Student: A tryptophan sits in a loop beside an arginine, at a site otherwise made of helices. It belongs to my target, a DUF1878 domain-containing protein from Bacillus, and my binder is a nanobody, numbered sequentially along its chain.

Target: MENMELEDRLALIEFRQQLLFENTEFSRFLFETKVTKEQLDRIFDLMDALSEEIREEKLITHSSYEQQIYEIVPAKRGNYHFAESISRILHEGRRWPEVFEHVYGSMEKFKSYLNKK

Starting nanobody: EVQLVESGGGLVQPGGSLRLSCTASGMLPGIISMGWYRQAPGNQRELAATISRAGSTNYADSVKGRFTISRDKNTVYLQMNSLKPEDTAVYYCHLEKFRIFDGDIEYWGQGTQVTVSS

Tutor: That is the target's Trp96, next to Arg95. The structures and outcomes we discuss all come from computer prediction, with nothing measured in a lab. Each trial is compared with the parent sequence, meaning the best design so far.

Student: The binder's Gly30, in CDR1, only grazes the target's Asp48 and Trp96. Should I prioritize Gly30→Arg?

Tutor: Yes, predicted binding rises greatly, and the edit enters the parent sequence. Arg30 forms salt bridges with the target's Asp41, Asp45 and Asp48, rests against Phe44, and hydrogen-bonds to Asp41's backbone, while its own backbone bonds to Asp48. Some CDR3 contacts with the target's Leu30 and Glu22 disappear. A long polar side chain probably helps by filling space that glycine leaves empty.

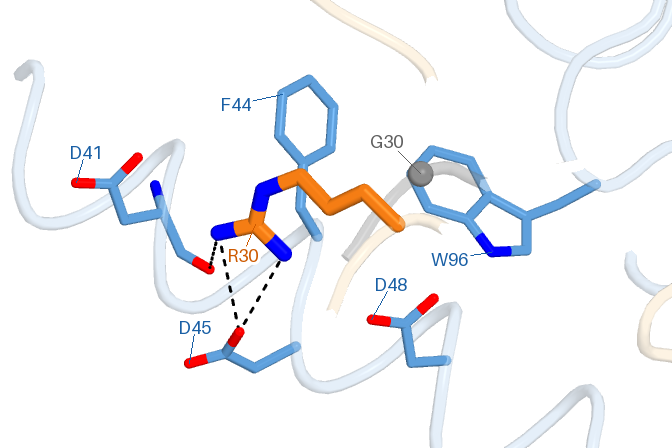
Gly30→Arg near the target's Asp41, Phe44, Asp45, Asp48 and Trp96, with the old residue gray, the new one orange and the target's residues blue. Only one of the repeated predictions is pictured each time, with dashes for its possible hydrogen bonds; a bond that most other predictions lack is treated as absent in the text.

Student: Our Phe98, in CDR3, lies against the target's Phe44, Arg95 and Trp96. Is Phe98→Trp a good idea or a bad one?

Tutor: A bad one, as modelled binding drops. Trp98 keeps Arg95 and Trp96 but loses Phe44, so the larger ring may fit less well between helix and loop.

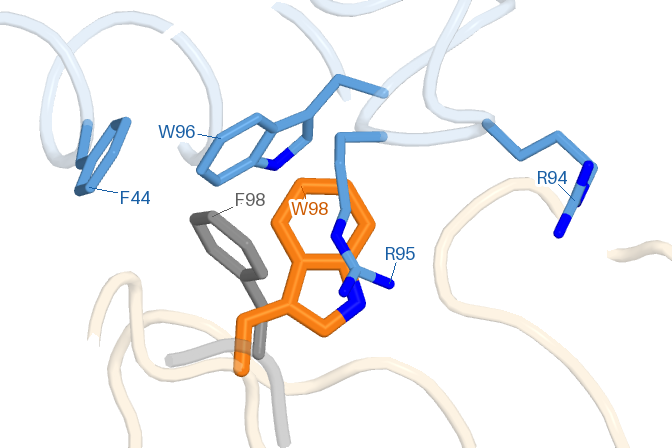
Phe98→Trp with the target's Phe44, Arg94, Arg95 and Trp96.

Student: Our Ala54, in CDR2, touches the target's Glu98. Is Ala54→Val expected to enhance or reduce affinity?

Tutor: It is expected to reduce it. Val54 still touches Glu98, but our Arg53 gains a hydrogen bond to Ser51 while losing its packing against Asp48, and our framework Arg71 loses its salt bridge to Glu52. The branched side chain may nudge the loop aside.

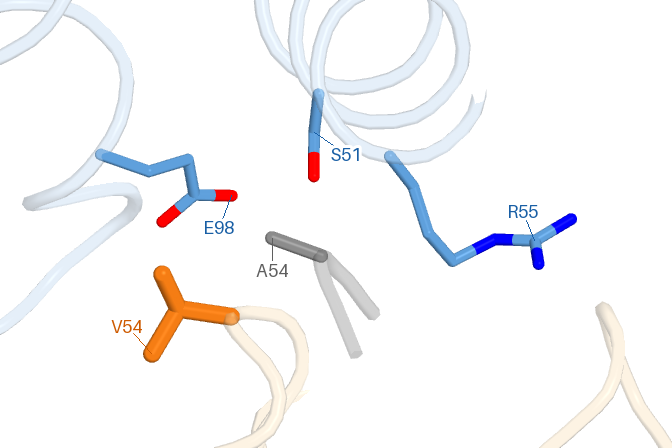
Ala54→Val with the target's Ser51, Arg55 and Glu98.

Student: Our Gly55, in CDR2, brushes the target's Arg55, and our Phe101, in CDR3, nestles against Phe15, Gln18, Leu19 and Glu22. Is binding preserved, improved or reduced after Gly55→Glu/Phe101→Ser?

Tutor: Greatly reduced in the prediction, which finds no reliable binding position. Losing the buried ring is a plausible cause, but this trial cannot separate the edits.

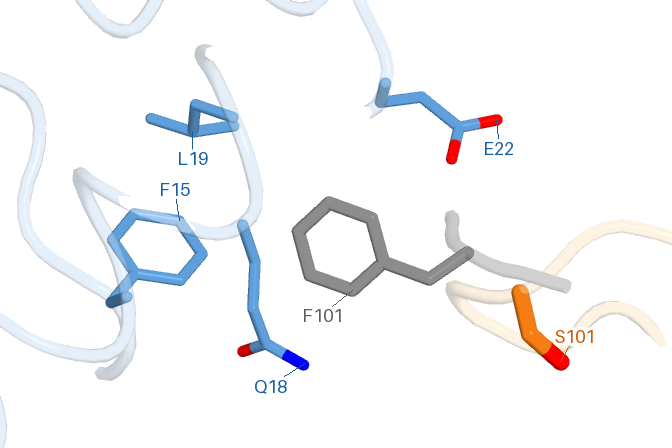
Phe101→Ser, laid onto the parent's pose, with the target's Phe15, Gln18, Leu19 and Glu22.

Student: Return to our Ala54, against the target's Glu98, and summarise the consequence of Ala54→Ile.

Tutor: Reduced predicted binding. Ile54 touches the same Glu98, so the contacts don't explain the drop. Together with valine, it suggests that branched hydrophobic bulk is unwelcome beside this carboxylate.

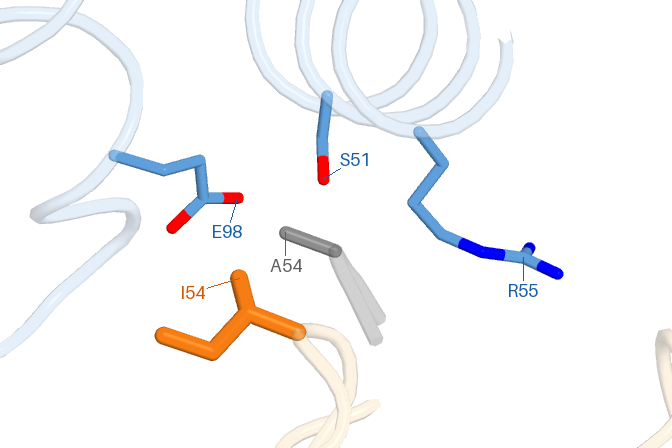
Ala54→Ile with the target's Ser51, Arg55 and Glu98.

Student: Should I prioritize Phe101→Leu on its own, where our ring meets the target's Phe15, Gln18, Leu19 and Glu22?

Tutor: No, predicted binding falls sharply, and the nanobody cannot be placed with confidence. Leucine is hydrophobic too, so this patch probably needs the breadth and flat shape of the ring.

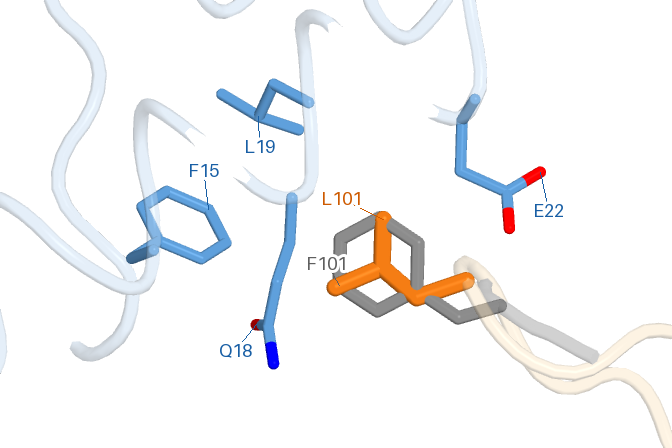
Phe101→Leu with the target's Phe15, Gln18, Leu19 and Glu22.

Student: Our Arg53, in CDR2, forms a salt bridge with the target's Asp48 and leans on it and Ser51. With Phe101 on its usual patch, is Arg53→Pro/Phe101→Leu a good idea?

Tutor: A bad idea: computed binding drops steeply, again without a dependable pose. The leucine edit does that alone, so we learn little about proline.

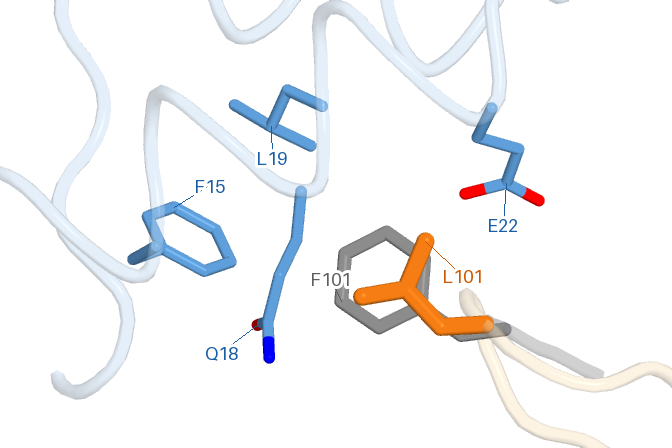
Phe101→Leu from this paired edit, with the target's Phe15, Gln18, Leu19 and Glu22.

Student: Is Phe101→Asp, replacing our ring beside the target's Phe15, Leu19 and Glu22, expected to enhance or reduce affinity?

Tutor: It is expected to reduce it greatly, and no convincing complex emerges. Aspartate likely leaves the hydrophobic surface uncovered while bringing a negative charge near Glu22.

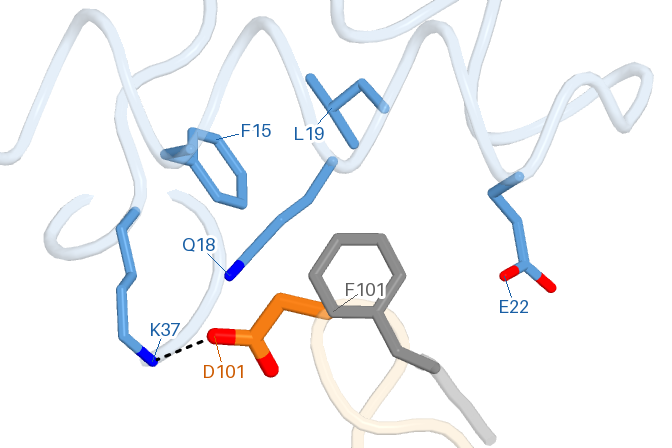
Phe101→Asp with the target's Phe15, Gln18, Leu19, Glu22 and Lys37.

Student: Our Phe98 contacts the target's Phe44, Arg95 and Trp96, while Phe101 covers the Phe15 patch. Is binding preserved, improved or reduced after Phe98→Tyr/Phe101→Gln?

Tutor: Much reduced in the model, with the docking left uncertain. Given the other replacements at 101, glutamine could account for that, so tyrosine at 98 cannot be judged.

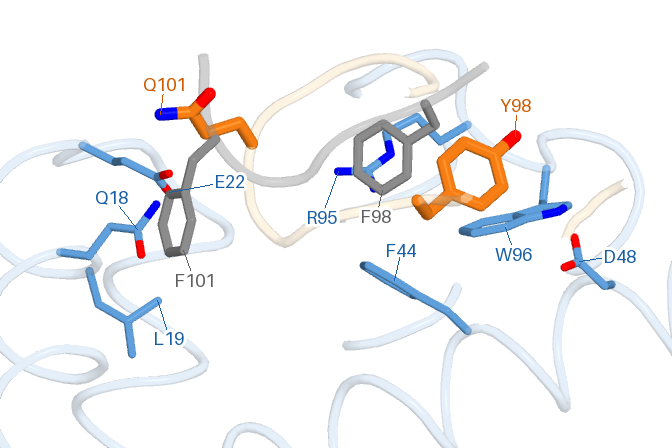
Phe98→Tyr/Phe101→Gln with the target's Gln18, Leu19, Glu22, Phe44, Arg95 and Trp96.

Student: Our Arg53 pairs with the target's Asp48 and touches Ser51. Summarise the consequence of Arg53→Lys.

Tutor: Weaker predicted binding. Lys53 only skims Asp48, Ser51, Glu52 and Arg55, and the salt bridge is gone. The charge is unchanged, so arginine's reach and broad guanidinium group seem to matter in this parent.

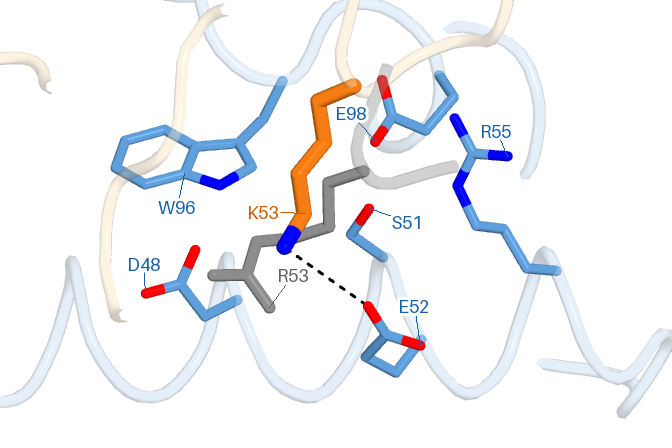
Arg53→Lys with the target's Asp48, Ser51, Glu52 and Arg55.

Student: Should I prioritize Phe98→Leu/Phe101→Arg, replacing our rings by the target's Trp96 and Phe15 respectively?

Tutor: No, modelled binding falls a long way, and no trustworthy arrangement appears. Arginine might in principle pair with Glu22, but nothing here supports that. Both rings go at once, so neither edit can take all the blame.

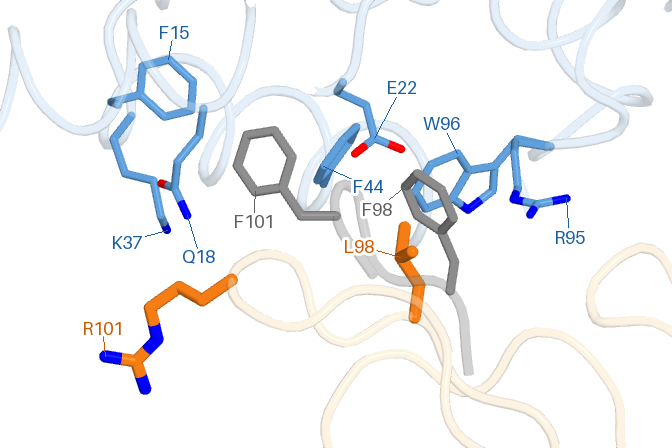
Phe98→Leu/Phe101→Arg, laid onto the parent's pose, with the target's Phe15, Gln18, Glu22, Phe44, Arg95 and Trp96.

Student: Is Arg53→Ser a good idea, at our contact with the target's Asp48 and Ser51?

Tutor: A bad one here, with a large predicted drop. Ser53 makes only a backbone hydrogen bond to the target's Arg55, and our Arg71 loses its bridge to Glu52. This parent apparently has too little to compensate for the missing contacts along that helix.

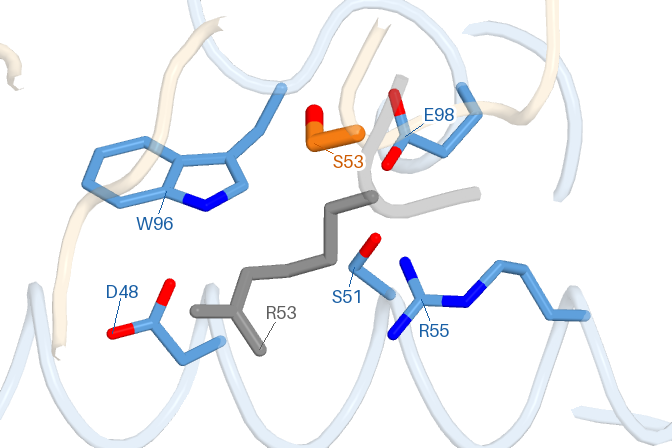
Arg53→Ser with the target's Asp48, Ser51, Arg55 and Glu98.

Student: Our Ile100, in CDR3, now rests on the target's Phe26 and Phe44. Is Ile100→Met expected to enhance or reduce affinity?

Tutor: It is expected to enhance it, and Met100 joins Arg30 in the parent sequence. It keeps both contacts and also reaches the target's Ser27, Leu30 and Leu40. A longer, flexible, unbranched side chain probably fills this mostly hydrophobic pocket more completely.

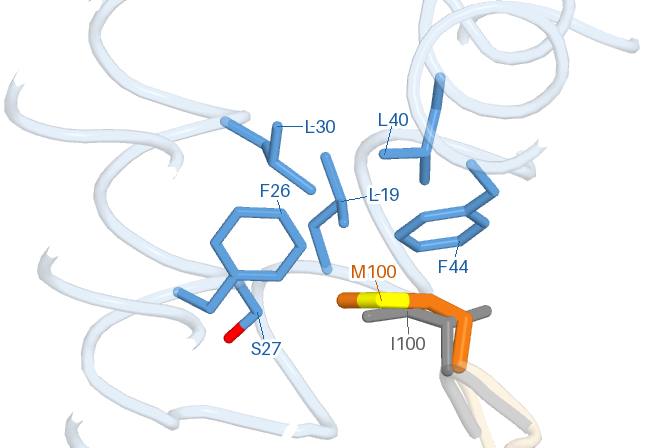
Ile100→Met with the target's Phe26, Ser27, Leu30, Leu40 and Phe44.

Student: Our Pro29, in CDR1, hardly reaches the target's Asp48, and our Ser56, in CDR2, has no lasting contact. Is binding preserved, improved or reduced after Pro29→Lys/Ser56→Thr?

Tutor: Improved in the prediction, so both edits are carried forward. Lys29 forms a salt bridge with the target's Asp45, while Thr56 makes no consistent contact. The new charge pair is the likelier explanation, though neither edit is tested alone.

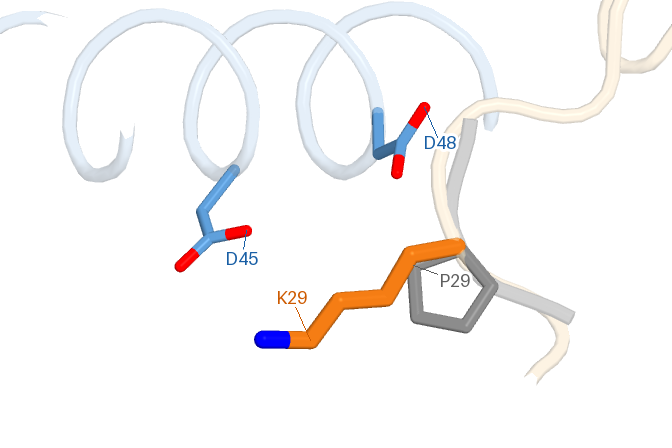
Pro29→Lys with the target's Asp45 and Asp48.

Student: Our Arg30 now forms salt bridges with the target's Asp41 and Asp45, hydrogen-bonds with Asp41 and Asp48, and touches Phe44 and Trp96. Summarise the consequence of Arg30→Gln.

Tutor: Predicted binding is essentially unaltered, and the parent keeps arginine. Gln30 retains Phe44, Trp96 and the backbone bond to Asp48, but loses the links to Asp41 and Asp45, and our Ile32 slips off Arg95. Filling this space may matter more than charge, at least with Lys29 next door.

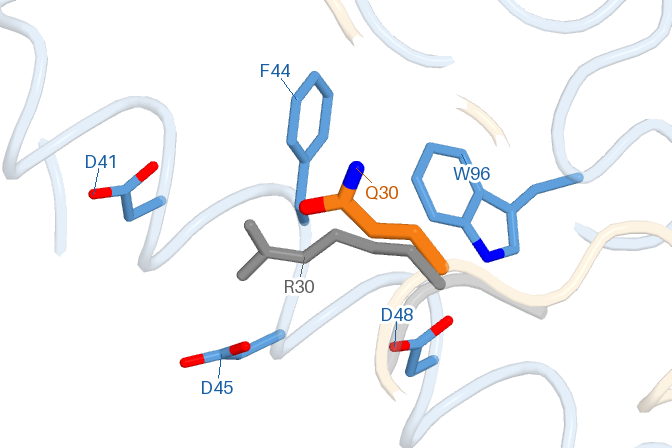
Arg30→Gln with the target's Asp41, Phe44, Asp45, Asp48 and Trp96.

Student: Our Asp104, in CDR3, forms a salt bridge with the target's Arg95. Should I prioritize Asp104→Trp?

Tutor: No, computed binding falls heavily. Trp104 finds no stable partner, and our Ile32, Phe98 and Met100 lose Arg95, Phe44 and Phe26 respectively. Our Lys29 gains packing against Asp45, but our Asp102 comes near the like-charged Glu22. The salt bridge may help hold the whole CDR3 loop in position.

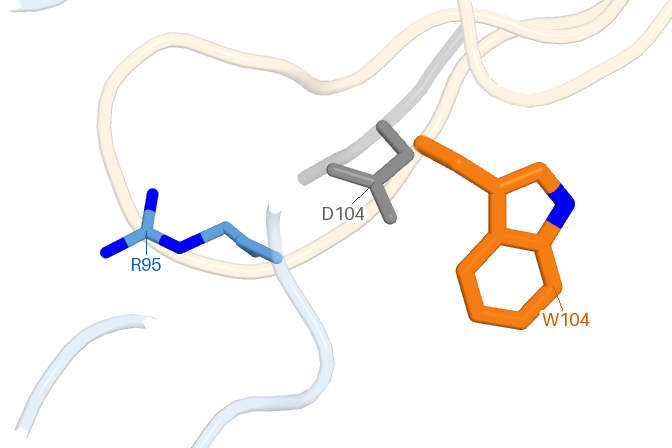
Asp104→Trp with the target's Arg95.

Student: In this parent, our Phe101 still covers the target's Phe15, Gln18, Leu19 and Glu22. Is Phe101→Thr a good idea?

Tutor: A bad idea, as predicted affinity drops sharply. Thr101 touches only Glu22, and our Met100 loses the target's Leu30. Threonine looks too small to span the patch, even with the gains made elsewhere.

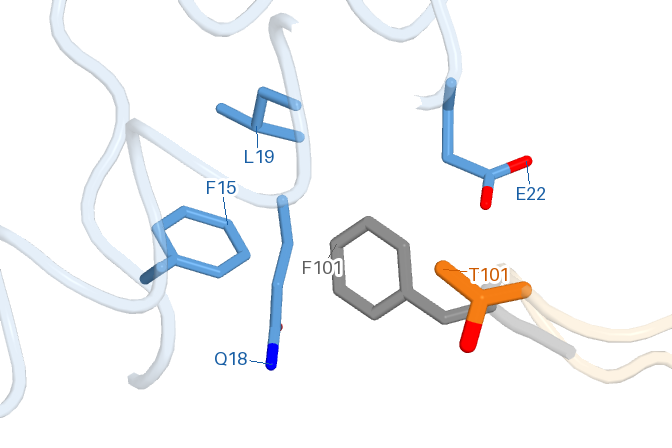
Phe101→Thr with the target's Phe15, Gln18, Leu19 and Glu22.

Student: Our Arg53 still pairs with the target's Asp48 and touches Ser51. Is Arg53→Ser expected to enhance or reduce affinity in the current parent?

Tutor: It is expected to do neither, and arginine stays. As before, Ser53 bonds through its backbone to the target's Arg55, and our Arg71 loses Glu52, but now the serine also hydrogen-bonds to Glu98. That bond, or the edits adopted in between, may cushion the loss. An edit's cost can depend on the sequence around it.

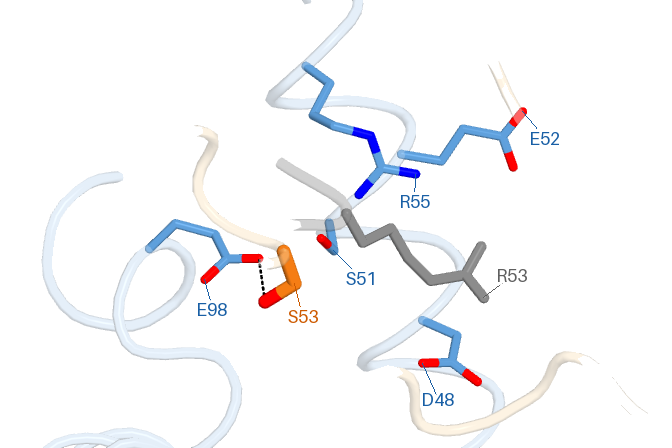
Arg53→Ser with the target's Asp48, Ser51, Glu52, Arg55 and Glu98.

Student: Which design comes out best?

Tutor: The one carrying Pro29→Lys/Gly30→Arg/Ser56→Thr/Ile100→Met. It is predicted to bind far better than the start, with a confidently modelled interface.

Its sequence is: EVQLVESGGGLVQPGGSLRLSCTASGMLKRIISMGWYRQAPGNQRELAATISRAGTTNYADSVKGRFTISRDKNTVYLQMNSLKPEDTAVYYCHLEKFRMFDGDIEYWGQGTQVTVSS

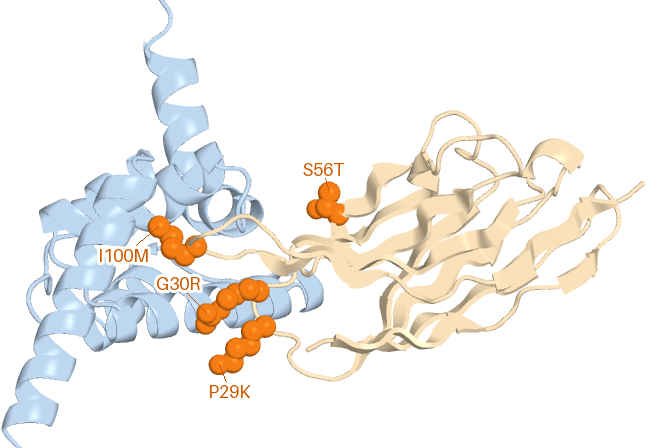
The final complex, with the target pale blue, the binder pale orange and the side chains that differ from the start as orange spheres.

Student: So what does this target want from a binder?

Tutor: The predictions favor a hydrophobic CDR3 with polar contacts around it. On the binder, they favor phenylalanine at 101 over the target's Phe15 and Leu19, flexible methionine at 100 in the pocket around Phe26, Leu30 and Leu40, and phenylalanine at 98 between Phe44 and Trp96. Our Asp104 supplies the negative charge for the target's Arg95.

Along the target's acidic helix, they favor a long polar side chain at binder position 30, arginine or, in the later parent, glutamine. Lysine at 29 probably helps by pairing with Asp45. Arginine is the safest choice at 53, facing Asp48, although the later parent tolerates serine.

They argue against giving up the ring at 101, putting tryptophan at 98 or 104, swapping Arg53 for lysine, or replacing the small Ala54 with a branched side chain.